A binder for this site on the DUF1214 domain-containing protein has to cover a chemically mixed surface. Aromatic side chains stand out from loops, aliphatic ones line a helix, and the strands present hydroxyl groups and an arginine, which are costly to bury without polar partners. The structures here were modeled, so read every effect on binding as a prediction rather than a measurement.

Target: MPEWDPGSQKQVRDALAALFATLPDTRGMFGAAGEVDPVRRLIGAAAAWGGNPERDALYLTVDPAADDGRTPHRLTVGDVPVDGFWSVTVYNAEGYFTPNPAGAYSVNSVTAVKDADGSVMVRFGGPAGEPNHLPITPGWNYLVRLYRPRAEILDGSWTFPVAEPG

Starting minibinder, 69 residues: ETAREIYEEIQRLQAEVGRRPPGDPRRVHLAVDQANIATILVEQSPDPDSPEVIAQLRSIRESIRRLLQ

A model of the two together, with the target as the first chain:
């Protein structure tokens, strides 16, 4: 993943602000995490973005322990302290997508299949057809996107889990 | 044109941007961000087919189309 830059952050903010313009109802946009609709919270965050890019979105490039493309990895994550949502995207060694039959490149917290305890397991490689499966190739890596990260992500006291061989 | 139809095209365009390395790879990241917003619009909006949501989905689709230039 290239280094994060202000232009890319501005595009994210502009896209979220445009989303806000289509949903002007402010009900549920702010408040305690359990009381606010996630979409409305994300829209409210975009409308309130004023100049702290880390508070808007944080991007984490991860190089897996083994990137040979033949060693499956698993990432299990529970409650992620974001006011928006998170996603995980797989890239090839060159930073692009390698075509695959499922067309599967990303998993996100909104559409992911959840286990009984509410956690999400993202499956890198291994058998296709499993929930939240992302094909991998030699030199693969992934990017975690955290929209509206809360203070514990920003200060480092909570970190997004790293995918491990398995 | 429905929100689902626009969304499916956005997903196809994002994948096409991601498979084509004609220049700056940051274009892939931008397409992914835009497609993520489209997912939220379709999956989380109370009425994804409202004129306001449709306008945003169309805007996202056009933005991703420009990344294919």
């Amino acid at each position: 993943m290239p280094e994060w830059d202000p232009g890319s952050q501005k595009q994210v903010r502009d896209a979220l602000a445009a989303l806000f313009a289509t949903l002007p109802d402010t009900r549920g946009m702010f408040g305690a995490a359990g009381e606010v609709d996630p979409v409305r919270r994300l829209i409210g965050a975009a409308a309130a973005w004023g100049g702290n890019p880390e508070r808007d979105a944080l991007y984490l490039t991860v190089d897996p322990a083994a990137d040979d493309g033949r060693t499956p990895h698993r990432l299990t994550v529970g409650d992620v302290p974001v006011d928006g949502f998170w996603s995980v995207t797989v890239y090839n060694a060159e930073g692009y997508f390698t075509p695959n039959p499922a067309g599967a490149y990303s998993v996100n917290s909104v559409t992911a299949v959840k286990d009984a305890d509410g956690s999400v397991m993202v499956r890198f490689g291994g058998p296709a057809g499993e929930p939240n499966h992302l094909p991998i190739t030699p030199g693969w890596n992934y990017l975690v996107r955290l929209y509206r990260p809360r203070a514990e992500i920003l200060d480092g006291s909570w970190t997004f889990p790293v995918a491990e061989p398995g | 044109e429905t929100a689902r139809e626009i969304y499916e095209e956005i997903q196809r365009l994002q994948a096409e941007v991601g498979r084509r390395p004609p220049g700056d790879p940051r274009r892939v990241h931008l397409a992914v961000d835009q497609a993520n917003i489209a997912t939220i619009l379709v999956e989380q909006s109370p009425d994804p087919d409202s004129p306001e949501v449709i306008a945003q989905l169309r805007s996202i689709r056009e933005s991703i189309r420009r990344l294919l230039q």

Residues belong to the binder unless I label them as the target's. The binder's second helix made most of the starting contacts, helped by the first helix and the loop between them. Each design was made from the best one so far, which I call the parent.

Against this target, the R20L+V28Y+Q56Y variant was predicted to be a far worse binder than the parent. R20 had only grazed target Y96, V28 had sat among target Y91, Y96 and F97, and Q56 had hydrogen-bonded to the backbone of target A18. The variant had no reliable docked structure. Tyrosine may have crowded the aromatic cluster, but the replacements could not be judged separately.

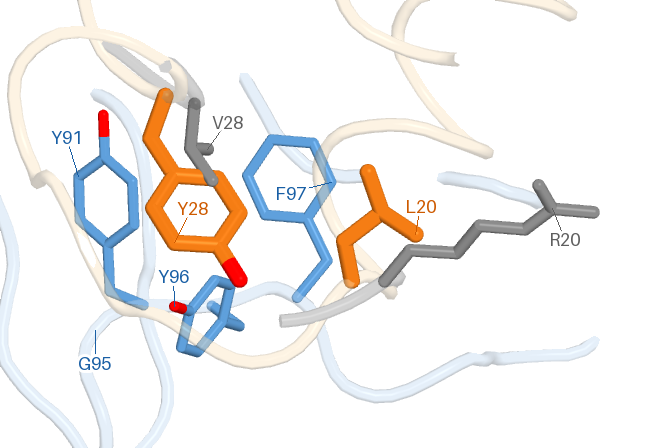
V28Y and R20L laid onto the parent's pose near target Y91, Y96 and F97, with old side chains gray, new ones orange and target residues blue. Throughout, dashed lines are the polar contacts of just the one model drawn; the text follows the consensus of the predictions, so the two can differ.

Introducing G23I lowered predicted binding sharply. The backbone of this loop glycine had hydrogen-bonded to target Y96. With isoleucine there, the binder could not be placed with confidence, leaving no contacts to explain the loss.

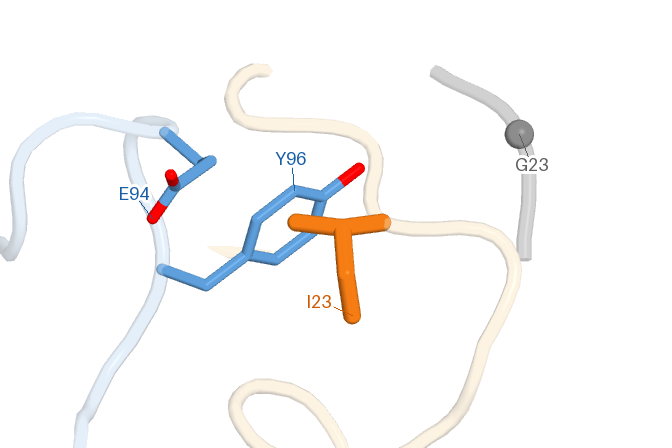
G23I laid onto the parent's pose beside target E94 and Y96.

For G23S+I40Y, the modeled consequence was a gain in complex formation, and this became the parent. S23 lost the backbone hydrogen bond and scarcely reached target Y96. I40 had touched target F85 and V110, whereas Y40 rested against F85 in a shifted pose. N36 gained packing on target Y147, while P21, D33 and L41 lost some contacts. Pairing two aromatic rings plausibly helped, although neither replacement was tested alone here.

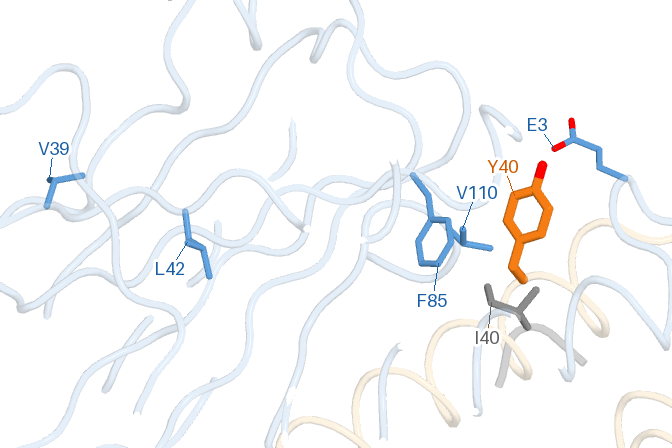
I40Y with target F85 and V110 nearby.

Computed binding for H29N was about unaltered, and the parent stayed. Asparagine reproduced the histidine's hydrogen bonds to target Y91 and R145, including the one from the binder's backbone, and gave up only the packing on Y91. The polar groups therefore seemed to matter more than the ring.

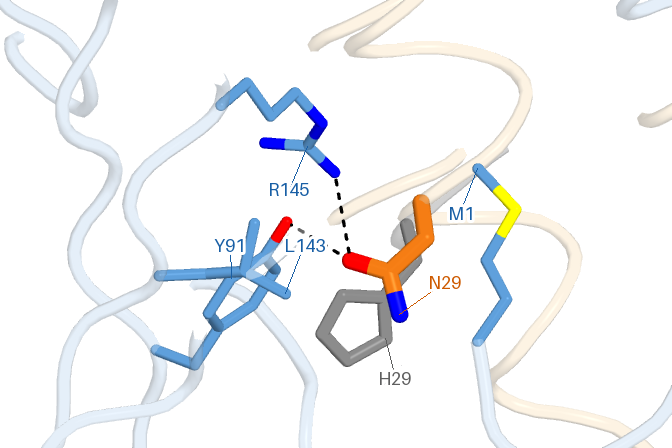
H29N among target Y91, L143 and R145.

The predicted interaction benefited from N36D, which was carried forward. Both residues lay against target F85 and Y147 and hydrogen-bonded to target S87 and Y147. Elsewhere, P21 regained target Y96 and D33 lost its hydrogen bond to target Y147. With the same partners at position 36, the likely difference was charge: a carboxylate accepts strong hydrogen bonds from hydroxyls, and target R145 was close enough to offer some compensation.

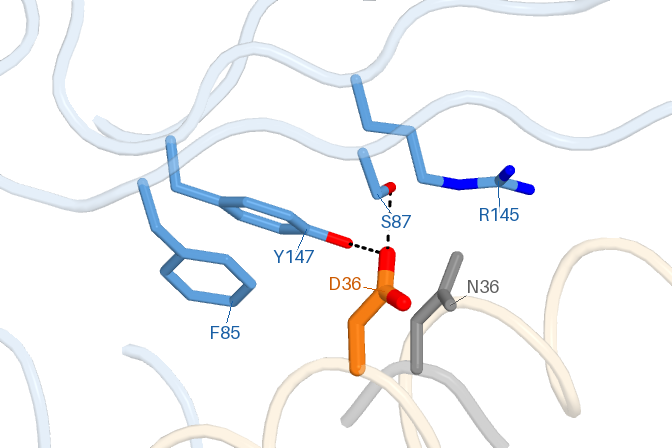
N36D with target F85, S87, R145 and Y147.

The binder bearing G18V+R19E+P25Q underperformed the parent by a wide computed margin. G18 had made a backbone-to-backbone hydrogen bond with target F97, which V18 traded for packing. R19 had leaned on target P99, while E19 only brushed target Y105. Q25 kept the proline's contact with target Y96 and added a hydrogen bond to the backbone of target E94. The pose moved and Q14, A15 and P21 lost contacts, suggesting that the first helix had been unseated, though no single replacement could be blamed.

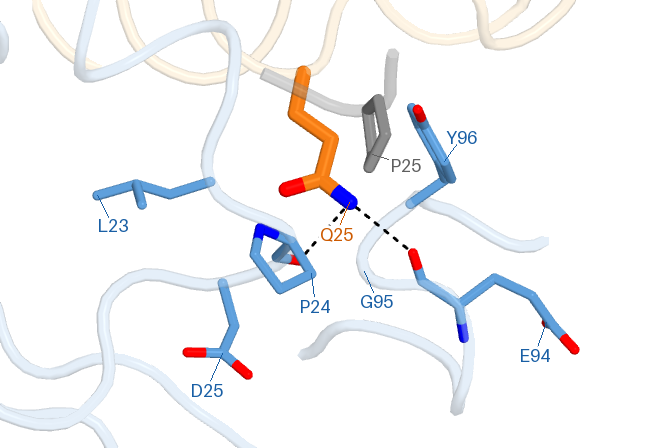
P25Q beside target E94, G95 and Y96.

The Y40L variant was modeled as a much worse binder than the parent. Leucine touched target L19 and F85, just as tyrosine had in this parent, but the pose shifted. The contacts alone did not explain the drop; perhaps a branched aliphatic side chain covered the patch less well than a broad, flat ring.

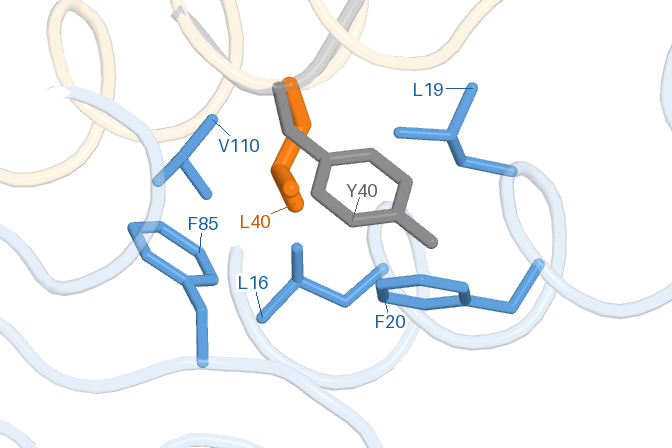
Y40L near target L19, F85 and V110, with the parent laid onto the new pose.

Introducing R26H left predicted binding roughly intact, and it was not adopted. Arginine had hydrogen-bonded to the backbone of target P2 and lain against target W4 and W49. Histidine kept only W4, in a shifted pose, so the arginine's extra contacts apparently contributed little.

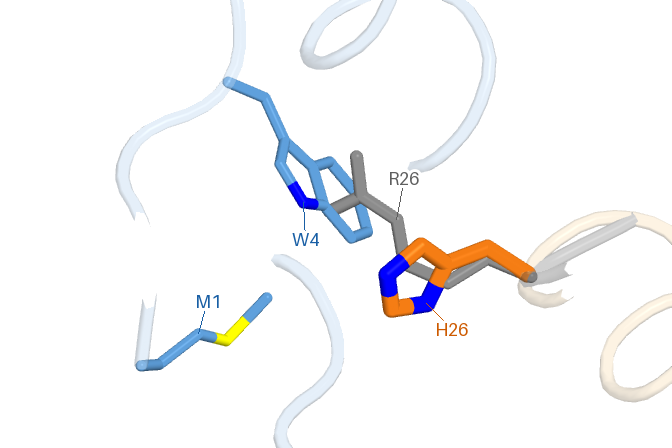
R26H near target M1 and W4, with the parent laid onto the new pose.

R26N+D36S+Y40F brought a large loss in modeled complex formation. N26 retained only target W4. S36 still touched target F85 and Y147 but lacked the aspartate's hydrogen bonds to target S87 and Y147, although D33 picked up the latter. F40 added target L23 and V110 to the tyrosine's contacts. Since trimming the contacts at 26 had been tolerated, I suspected position 36, but the missing hydroxyl at 40 could also have mattered.

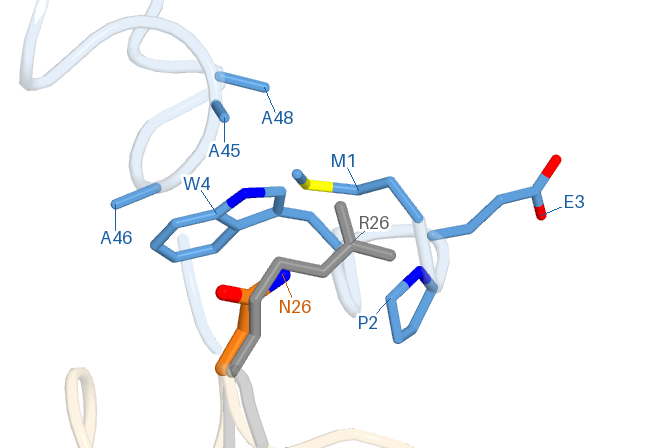
R26N near target P2, E3 and W4.

Much weaker binding was computed for D24A+I37L+R66E. D24 had packed against and hydrogen-bonded to target W4, whereas A24 merely skimmed target Y96. I37 had nestled against target A15 and L16, but L37 met target W49 instead. Neither residue at 66 held a steady contact. H29 also lost its hydrogen bond to target Y91, and V32 and Q44 lost packing. Altered branching at 37 may have spoiled the fit, as may the loss of the polar anchor at 24.

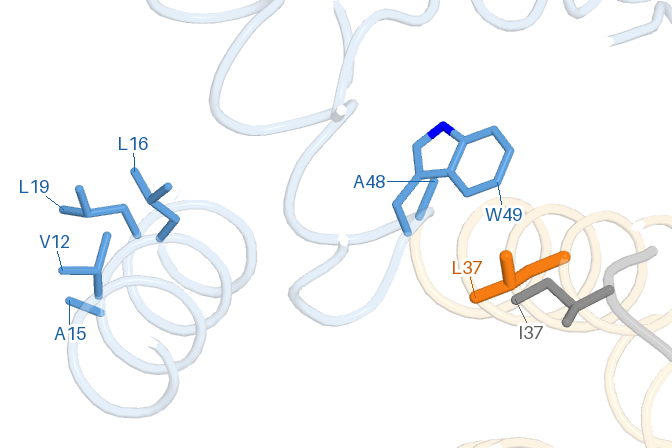
I37L among target A15, L16, L19 and W49.

The modeled interaction suffered badly with V32E+Q34E. V32 had contacted target T89 and R145; E32 touched only R145, without forming a salt bridge. E34 left target V12, the glutamine's partner, for salt bridges with target R13 and R55. The pose shifted, taking I37 toward target E54, R55 and Y147 and P21 off target Y96. The new ion pairs apparently could not repay the disturbed packing and the cost of desolvating extra charges.

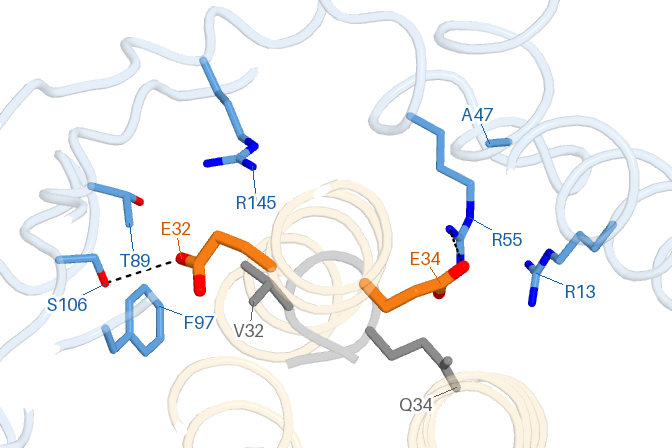
V32E and Q34E with target R13, R55, T89 and R145.

The binder bearing Q14K+R19T+Q44K was predicted to outperform the parent and took its place. K14 kept the glutamine's packing on target F97 and added a hydrogen bond to target S106. T19 touched target F97 and Y105 as well as P99, the arginine's sole partner. K44 lay on target V110 as Q44 had, and R27 gained a salt bridge with target D5. A snugger first helix was a reasonable explanation, but the credit belonged to the set.

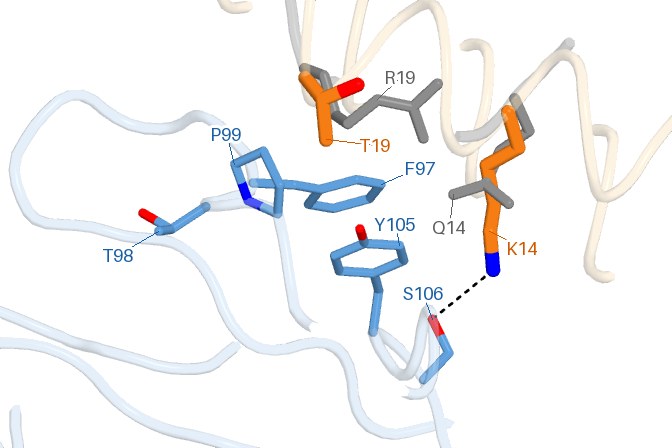
R19T and Q14K with target F97, P99, Y105 and S106.

Made on this parent, the Y40L variant was predicted to be a far worse binder. Tyrosine had spanned target L19, F85 and V110, while leucine reached only F85. As the pose shifted, V28 gained target Y91, but R26 and L30 came off target W4 and the R27 salt bridge broke. Two losses from this single replacement suggested that tyrosine helped seat the whole helix.

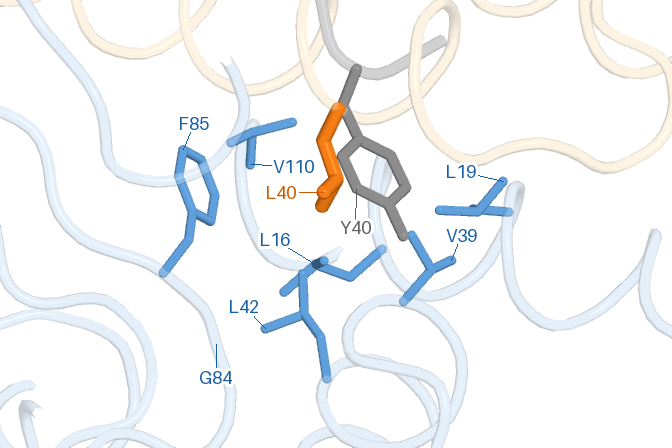
Y40L near target L19, F85 and V110.

Introducing S23I+P25R left modeled binding about where it was, so the parent remained. Unlike serine, I23 packed on target Y96 and hydrogen-bonded to it through the backbone, while R25 added target G95 to the proline's Y96 contact. In exchange, P22 lost its backbone hydrogen bond to target Y96, R27 its salt bridge and L30 its contact with target S8. Isoleucine at 23 was thus acceptable here, so the earlier G23I result apparently depended on its background.

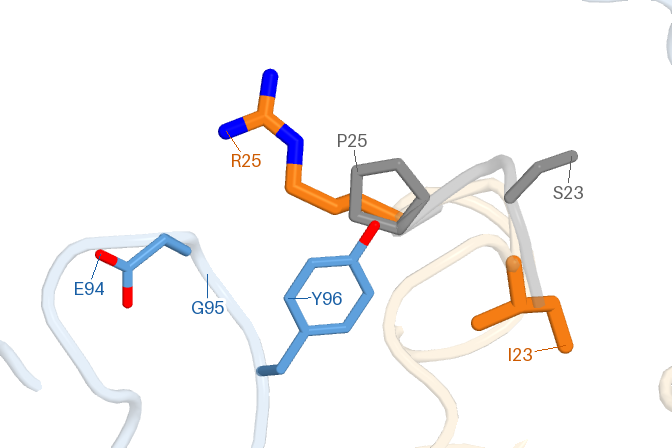
P25R and S23I beside target E94, G95 and Y96.

With K14Q+D36N+Y40I, predicted complex formation fell steeply. All three replacements restored starting residues. Q14 lost the hydrogen bond to target S106, and N36 kept target F85 and S87 but ceded Y147 to D33. I40 touched all the tyrosine's partners plus target N108, yet R27, L30 and T39 lost contacts. The result fitted a preference for D36 and Y40 without isolating either.

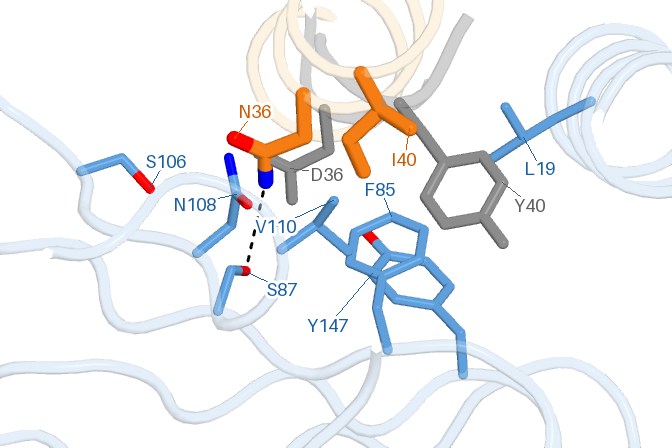
Y40I and D36N with target L19, F85, S87, V110 and Y147.

The calculation for K14L+D24I+D36M gave far weaker binding. L14 stayed on target F97 but could not hydrogen-bond to target S106, and I24 left target W4, hardly reaching Y96 instead. M36 packed against target F85, S87, N108 and Y147 without the aspartate's hydrogen bonds. S23 and D33 each gained a hydrogen bond, while A15, P21 and R27 lost contacts. Covering target hydroxyls with a greasy side chain probably contributed to the loss.

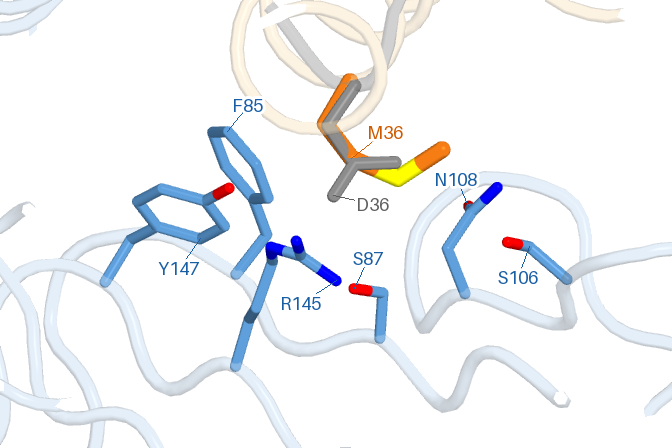
D36M with target F85, S87, N108 and Y147.

The predicted interaction was essentially unaffected by S23I+S63E, and neither replacement was kept. I23 made a backbone hydrogen bond to target Y96 that serine had lacked, while P22 lost its own. E63, on the third helix, touched target Q11 as S63 had. V28 gained target Y91, but A15 lost target Y105 and the R27 salt bridge went, so the exchanges seemed to cancel.

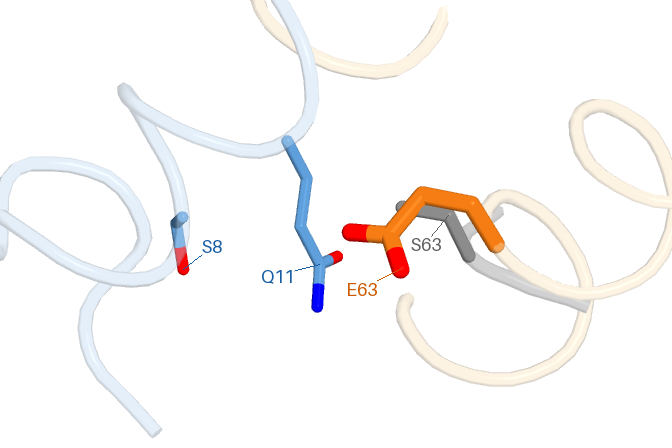
S63E near target S8 and Q11.

The best design overall carried Q14K+R19T+G23S+N36D+I40Y+Q44K. It had a confidently modeled interface and was predicted to bind far better than the starting design.

Its sequence: ETAREIYEEIQRLKAEVGTRPPSDPRRVHLAVDQADIATYLVEKSPDPDSPEVIAQLRSIRESIRRLLQ

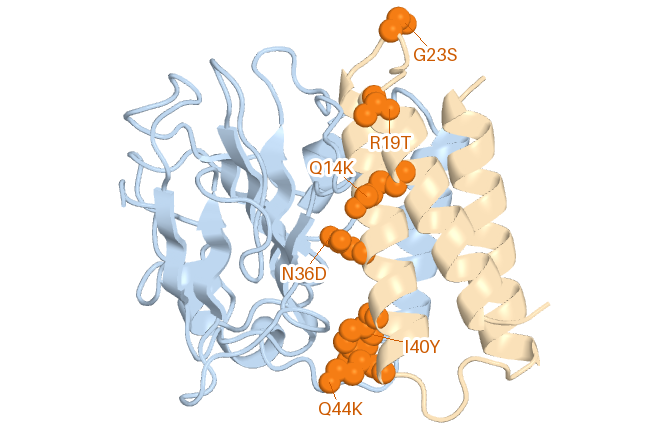
The final complex, target pale blue and binder pale orange, with side chains that differ from the start as orange spheres.

The predictions favored a second helix that matched the target's polar center and packed on either side of it. The clearest preferences were aspartate at 36, accepting hydrogen bonds from target S87 and Y147, and tyrosine at 40, covering target L19, F85 and V110. D33, never varied, paired with target Y59 and R145, and position 29 took either histidine or asparagine against target Y91 and R145.

With less certainty, since they changed only in groups, the models favored compact hydrophobic V28, V32 and I37, glycine at 18 for the backbone bond to target F97, K14 and T19 around that same ring, and D24 by target W4. Positions 23, 26 and 63 allowed some variation, though 23 depended on context. The predictions argued against leucine at 40 and, more tentatively, against losing the carboxylate at 36, adding bulk at 18 or 28, or putting acids at 32 and 34.